Engineer: The target is a toxin from Glaesserella parasuis: IISLRSLNTGEPVSNRSYARNDPREVQWRLVDAIVKNRRFVQFKVVDKEERCLVGDGGTLPCGQTDTLFRLVPTDTGAFILTEPNTGKCLTSENYGSYGFQNCLRTSSAEPSNIPSKHLWIIAPPFGPSRLL

The starting minibinder is: MLSPEEIERLEDTRRRLREAKERILELIENDPDALRRFVELIERKLASSPEPESDLEAREIFVRIWEEFVRQ

Structure prediction before any mutation:
């Protein structure tokens, strides 16, 4: 069980499946998936049967291809998550929203060449008090 | 706010993460079971880990996980 957080905002991704103070609202299971010899990951809602994160918001049944992400490690310990069909990057937006956008690069001298809005932290699960 | 010790630790973690990342990518590309093992290791280690109190502590957690995976 893990949480998924935007490096840019620090906000955890919500599955909208539980009450606001329930810790499972921001908890996921990270699992691997192999489709046609290609390797992906999914984020499963804890204690809900077969509901998985989608990059354009919310969840769908885990059998849907929209629930697949390519997991790309970076020099920062954070990850890039890309949409398999397009190569677009999961990108944090204002007010805790997110979606797939074209992957941008910075000319910064930092070890990661990737803007923080494209970077995601897989972190320990947090209790509901940390969401308040 | 960063001490000389903290700066040195940060630079060490950045170097180690870069090296581990290169090997993780190679393993995932060449070993059909590697992604599963990586995912399982991340889930296991983070489930028992306390929340890090700083970015440096968080990076040190990831360094240990990633290096452990590479050594398997």
């Amino acid at each position: 069980i893990i949480s998924l957080r935007s490096l840019n905002t620090g906000e955890p991704v919500s599955n909208r499946s539980y009450a606001r103070n329930d810790p499972r609202e921001v908890q996921w299971r990270l699992v691997d998936a192999i489709v046609k010899n290609r390797r992906f990951v999914q984020f499963k809602v804890v204690d809900k049967e077969e509901r998985c994160l989608v990059g354009d918001g919310g969840t769908l049944p885990c059998g849907q291809t929209d629930t697949l992400f390519r997991l790309v490690p970076t020099d920062t310990g954070a990850f890039i998550l890309t949409e398999p069909n397009t190569g677009k990057c999961l990108t944090s937006e204002n007010y805790g929203s997110y979606g797939f956008q074209n992957c941008l690069r910075t000319s910064s001298a930092e070890p990661s060449n990737i803007p923080s809005k494209h970077l995601w932290i897989i972190a320990p699960p947090f209790g509901p008090s940390r969401l308040l | 706010m960063l001490s000389p010790e903290e700066i040195e630790r940060l630079e060490d973690t950045r170097r180690r993460l870069r090296e581990a990342k290169e090997r993780i990518l190679e393993l995932i590309e060449n070993d059909p079971d590697a992604l599963r093992r990586f995912v399982e290791l991340i889930e296991r280690k983070l489930a028992s880990s306390p929340e890090p109190e700083s970015d440096l502590e968080a990076r040190e957690i990831f360094v240990r996980i990633w290096e452990e995976f590479v050594r398997q």

Analyst: All structures and outcomes here are computed predictions, not measurements.

Engineer: Binder L25, in helix 1, rests against target P73. What does L25I do to binding?

Analyst: It strengthens predicted binding, and this mutant becomes the current lead. Isoleucine still meets P73 while contacts shift elsewhere, so the cause is unclear.

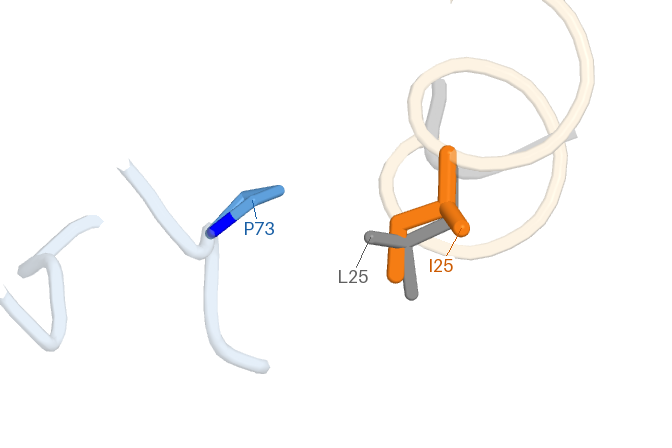
L25I beside target P73, with the old side chain gray, the new one orange and target residues blue. Each close-up shows one of several predicted models, with close polar atoms joined by dashes; some don't hold up in repeat predictions, and the text doesn't count them.

Engineer: Binder L35, in helix 2, contacts target D32, R39, F40 and V41. Assume L35N is introduced. Is binding predicted to drop?

Analyst: Yes, it's predicted to drop, so L35 stays. Asparagine keeps R39 and hydrogen-bonds to the F40 backbone, but that probably cannot replace leucine's broader nonpolar packing.

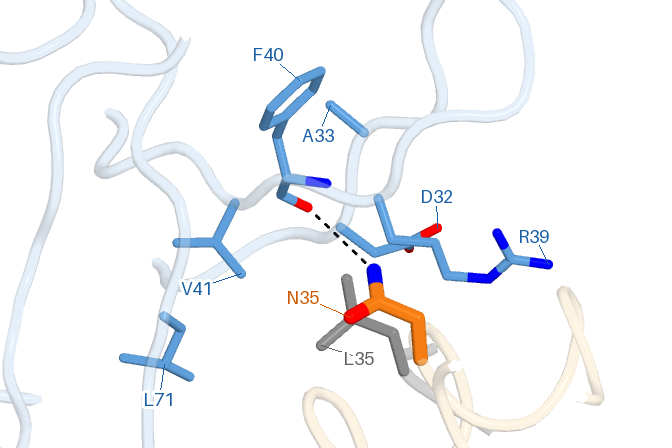
L35N among target D32, R39, F40 and V41.

Engineer: Binder A58, in helix 3, has no stable target contact. After A58M, does predicted binding go down?

Analyst: No, predicted binding stays level, and the current lead keeps alanine. Methionine reaches target I121, A123 and P124, without evident benefit in this design.

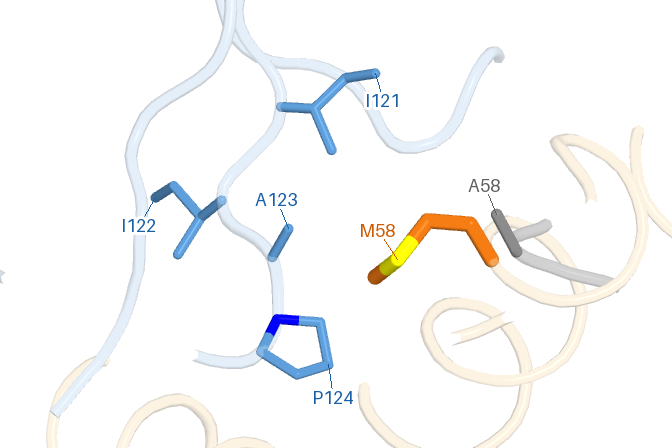
A58M near target I121, A123 and P124.

Engineer: Binder loop residue S49 grazes target P124, and W66 in helix 3 covers target P73, T74, G77 and F79. Would weaker binding be predicted for S49A/W66F?

Analyst: No, better binding is predicted, and both substitutions carry forward. A49 still only grazes P124. F66 keeps P73 and F79, while binder F62 shifts from target I121 to F79 and I122. The smaller ring may let its neighbor settle, though neither substitution is isolated.

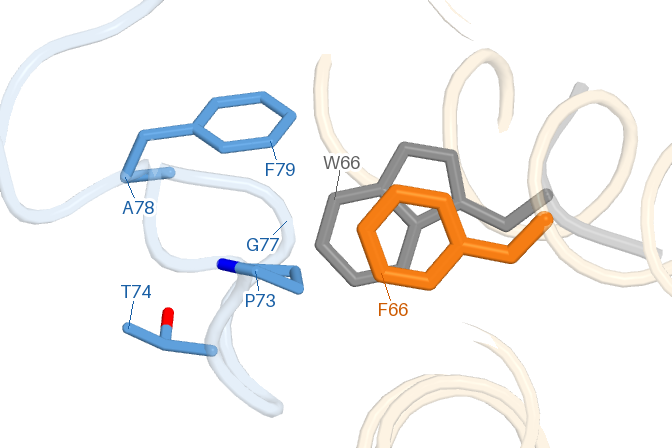
W66F beside target P73, T74, G77 and F79.

Engineer: In helix 2, binder F38 contacts target L71 and F79, V39 meets target L30 and V31, and E43 hydrogen-bonds to the target backbone at I1 and L30. Binder loop residue E51 forms a salt bridge with target R130. Is the binder improved by F38H/V39A/E43Q/E51P?

Analyst: It appears not; predicted binding is far worse, and the current lead stands. The mutant cannot be placed reliably on the target. Losing nonpolar bulk and two charges together may be too much.

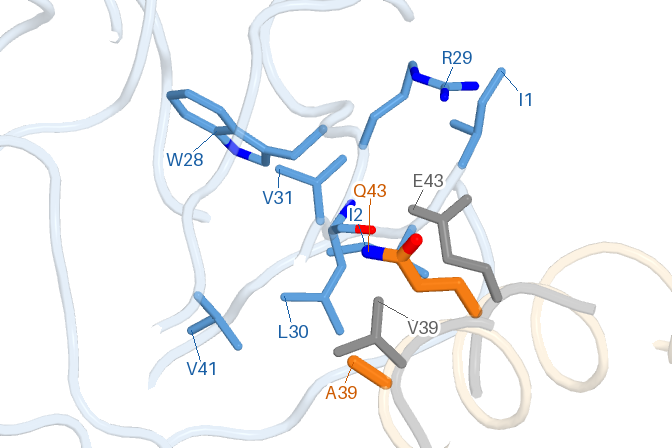
E43Q and V39A, overlaid on the earlier pose, near target I1, R29, L30 and V31.

Engineer: Binder F62, in helix 3, lies against target F79 and I122. Explain what F62Y does to binding.

Analyst: It leaves predicted binding about unchanged and is not kept. Tyrosine touches target G77 and F79 and hydrogen-bonds to the I122 backbone, perhaps just repaying the cost of burying its hydroxyl.

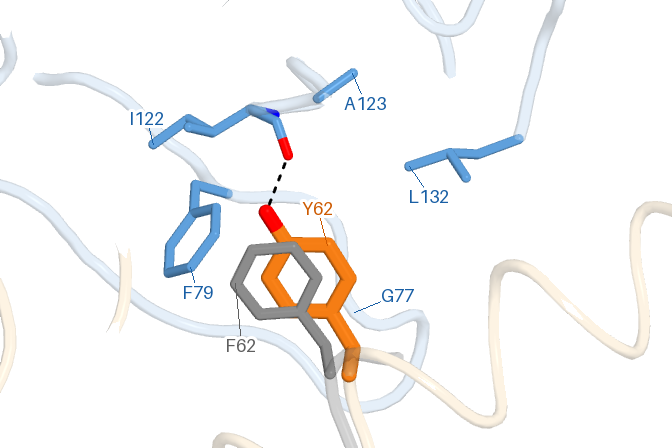
F62Y among target G77, F79 and I122.

Engineer: Binder E22, in helix 1, has no steady partner. Loop residue P32 skims target I34 and R39, L35 occupies the target's patch around F40, and R59 in helix 3 brushes target T76. What does E22M/P32Q/L35W/R59Q do to binding?

Analyst: It weakens predicted binding, so none is kept. Q32 hydrogen-bonds to target N37, and W35 adds target I34 and L71. However, binder F38 loses target L71 and F79, and binder I25 loses target P73. Tryptophan may crowd out existing packing, but the blame could be shared.

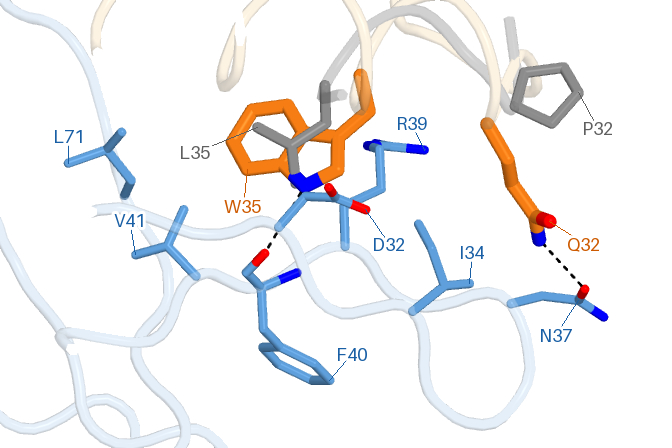
L35W and P32Q near target I34, N37, F40 and L71.

Engineer: Binder K21, in helix 1, leans on target P73 and T74. Suppose K21T is introduced. Is binding predicted to drop?

Analyst: Yes, a drop is predicted, and the current lead stands. Threonine keeps both contacts and adds a hydrogen bond to the T74 backbone, so contacts don't explain the loss. Its branching next to the backbone may suit this helical position poorly.

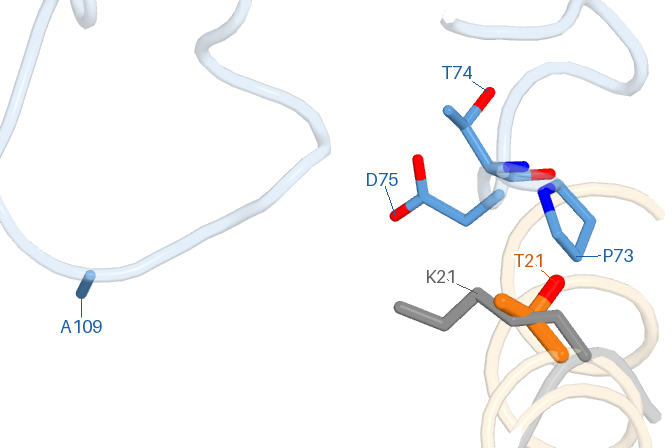
K21T beside target P73 and T74.

Engineer: Binder I25 touches target P73, while D55 in helix 3 has no lasting contact. After I25L/D55L, does modelled binding go down?

Analyst: No, it stays level in the prediction, and neither is adopted. L25 keeps P73, and L55 reaches target L7, I121 and L131, with a backbone hydrogen bond to target L132. Undoing the favorable L25I may cancel a gain there.

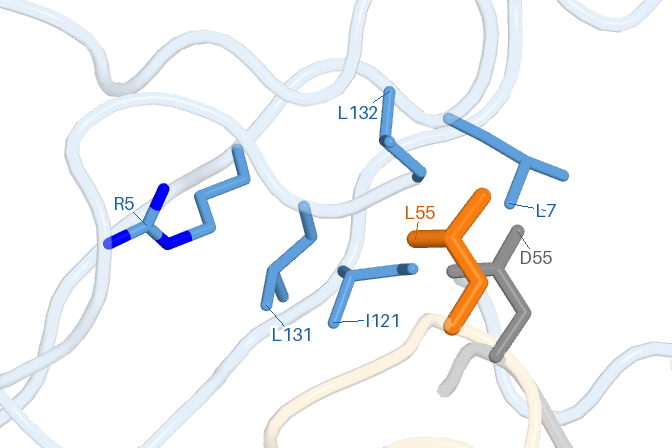
D55L among target L7, I121, L131 and L132.

Engineer: Binder K21 contacts target P73 and T74, and F62 contacts target F79 and I122. Binder A47, in helix 2, and D55 lack steady partners. Would K21A/A47S/D55L/F62L be expected to bind less well than the current lead?

Analyst: No, better binding is expected, and all four carry forward. A21 keeps lysine's contacts, S47 hydrogen-bonds to the backbone of target I1, L55 meets target I121, and L62 moves to target G77. The added hydrogen bond and nonpolar contact may help, but individual credit is uncertain.

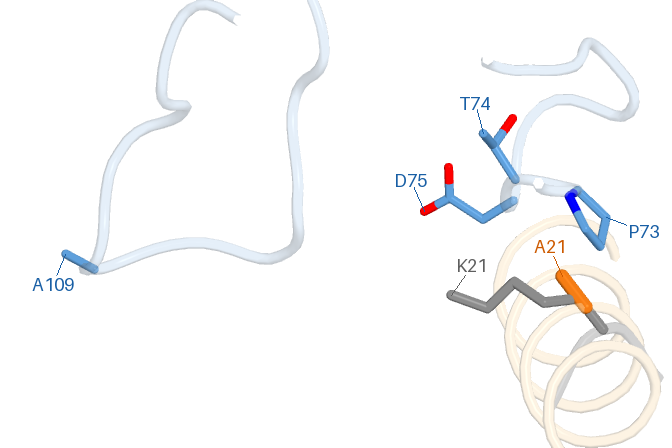
K21A beside target P73 and T74.

Engineer: Binder E43 lies along target R29 and hydrogen-bonds to the target backbone at I1 and L30. Is the binder improved by E43P?

Analyst: It appears not; modelled binding worsens, so E43 stays. Both hydrogen bonds vanish, as does the one from binder S47. Proline lacks glutamate's carboxylate and probably also distorts helix 2.

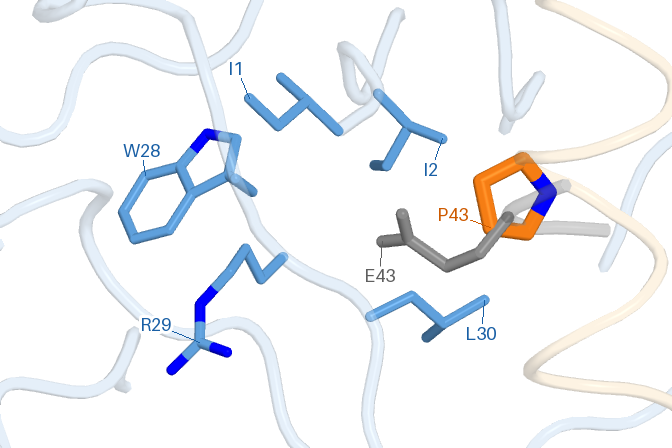
E43P near target I1, I2, R29 and L30.

Engineer: Binder V39 sits against target L30 and V31. Explain what V39A alone does to binding.

Analyst: Predicted binding is essentially unchanged, and the current lead keeps valine. Alanine retains L30 but loses V31, suggesting that contact is dispensable.

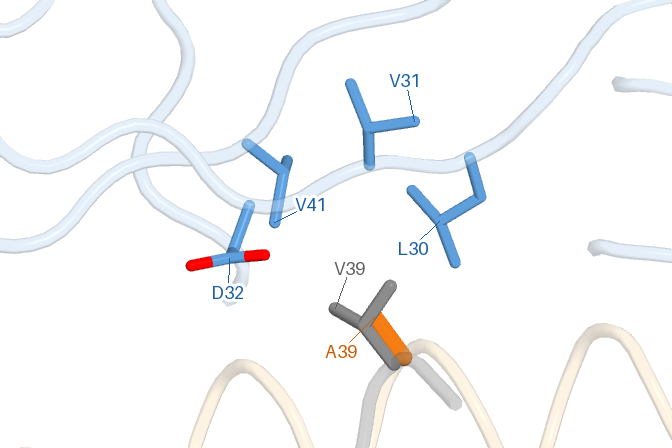
V39A beside target L30 and V31.

Engineer: Binder A58 now grazes target I121. What does A58M do to binding in this setting?

Analyst: It strengthens predicted binding and joins the current lead. Methionine contacts target I121, A123 and P124 as before, and also L131. The new binder neighbors L55 and L62 may help it fit this nonpolar patch, so a substitution's value can depend on its surroundings.

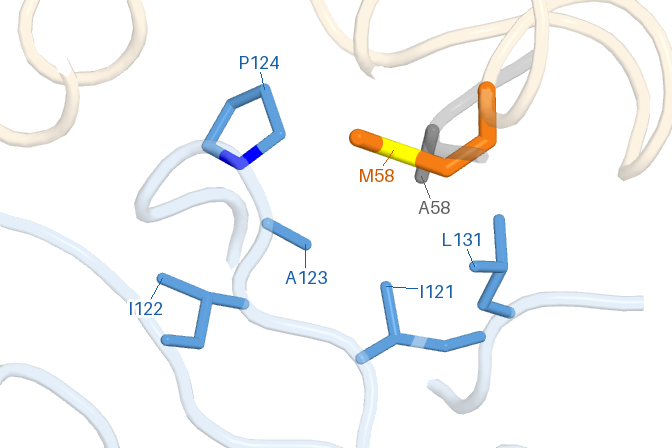
A58M among target I121, A123, P124 and L131.

Engineer: Binder L17, in helix 1, spans target D75, T76 and G77. Assuming L17I, is binding predicted to drop?

Analyst: Yes, it's predicted to drop, so leucine stays. Isoleucine holds only D75. Although equal in size, it branches earlier and probably cannot follow this turn of the target as closely.

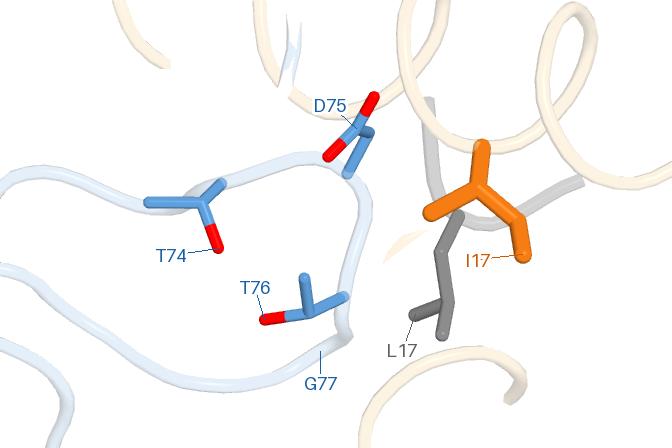
L17I beside target D75, T76 and G77.

Engineer: In helix 1, binder R18 contacts target D75, and E29 skims target R39. In helix 2, L35 covers the target's F40 patch, and L46 nestles among target I2, I122, A123 and P124. After R18H/E29W/L35K/L46W, does computed binding go down?

Analyst: Yes, predicted binding falls sharply, and the mutant is set aside. No dependable bound arrangement emerges. Charge at 35 and bulk at 46 could each disrupt leucine packing, but their effects aren't separated.

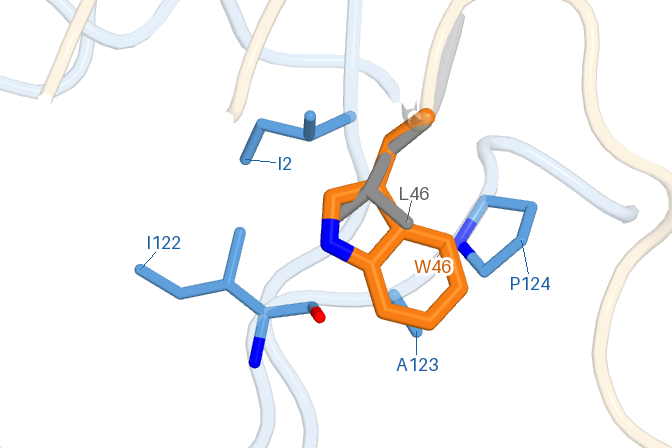
L46W, overlaid on the earlier pose, among target I2, I122, A123 and P124.

Engineer: Binder F66 rests on target P73, G77 and F79. Would the F66L mutant be expected to bind less well than the current lead?

Analyst: Yes, weaker binding is predicted, and F66 remains. Leucine makes no stable target contact, probably because it lacks the ring's reach and flat face.

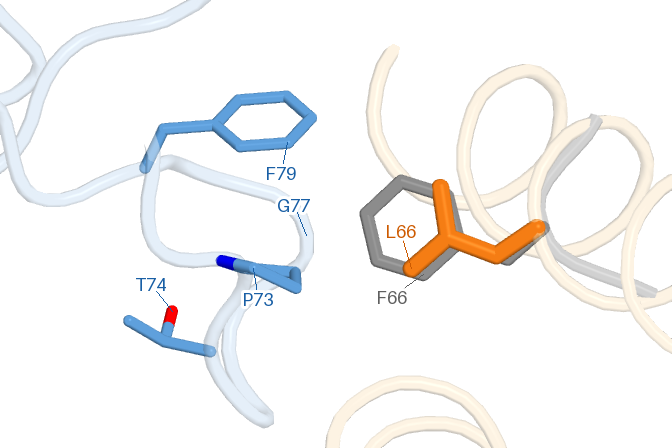
F66L near target P73, G77 and F79.

Engineer: Binder S47 hydrogen-bonds to the backbone of target I1, and F66 still rests on target P73, G77 and F79. Is the binder improved by S47R/F66L?

Analyst: It appears not; predicted binding is far worse, and neither is kept. R47 loses the hydrogen bond, and both new residues only brush the target. The drop exceeds that of F66L alone, suggesting that arginine adds a penalty where the small serine fits.

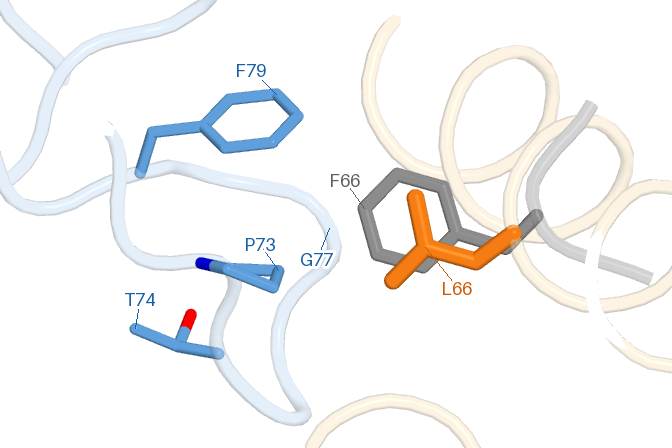
F66L in the double mutant, near target P73, T74 and F79.

Engineer: Along helix 1, binder R14 grazes target D75 and S112, L17 lies across target D75 to G77, and I28 and E29 skim target R39. Explain what R14P/L17E/I28R/E29G does to binding.

Analyst: It greatly impairs predicted binding, so the current lead stands. The mutant's placement is too uncertain to assign contacts. Proline and glycine may destabilize the helix, and E17 may repel target D75.

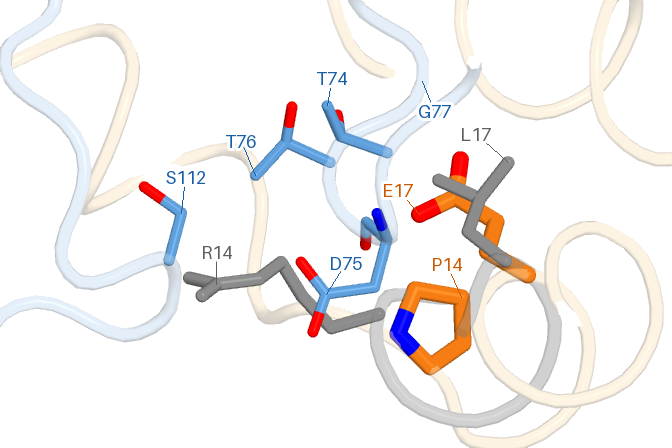
L17E and R14P, overlaid on the earlier pose, near target D75, T76, G77 and S112.

Engineer: Which design is best overall?

Analyst: The one carrying K21A/L25I/A47S/S49A/D55L/A58M/F62L/W66F, predicted to bind far better than the start: MLSPEEIERLEDTRRRLREAAERIIELIENDPDALRRFVELIERKLSSAPEPESLLEMREILVRIFEEFVRQ

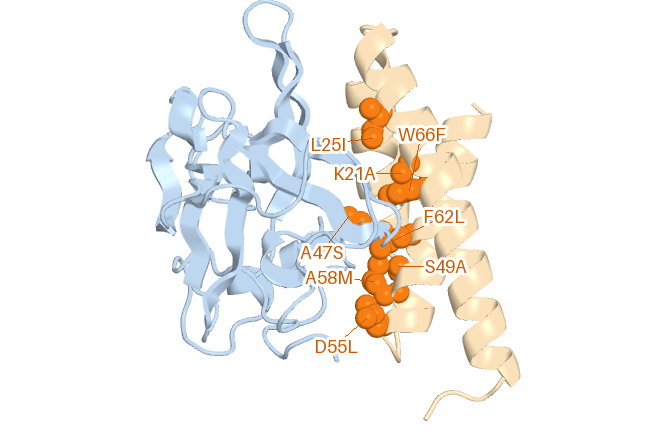
The final complex, with the target pale blue, the binder pale orange and side chains that differ from the start as orange spheres.

Engineer: What does this target want from a binder?

Analyst: The predictions favor well-fitted nonpolar side chains: leucine at binder 17 against target D75 to G77, leucine at 35 against target R39 to V41, and isoleucine at 25 and phenylalanine at 66 around target P73. Methionine at 58 suits the target's I121 patch, given suitable surroundings. Binder F38 and L46 also supply packing, though neither is varied alone.

For polar contacts, they favor binder E43 and S47 hydrogen-bonding to the target backbone. Binder positions 21 and 39 tolerate alanine, and 62 accepts tyrosine or, in combination, leucine.

They disfavor isoleucine at 17, threonine at 21, asparagine at 35, proline at 43, leucine at 66 and probably arginine at 47. An extra hydrogen bond is no guarantee of better predicted binding, especially when it costs existing packing.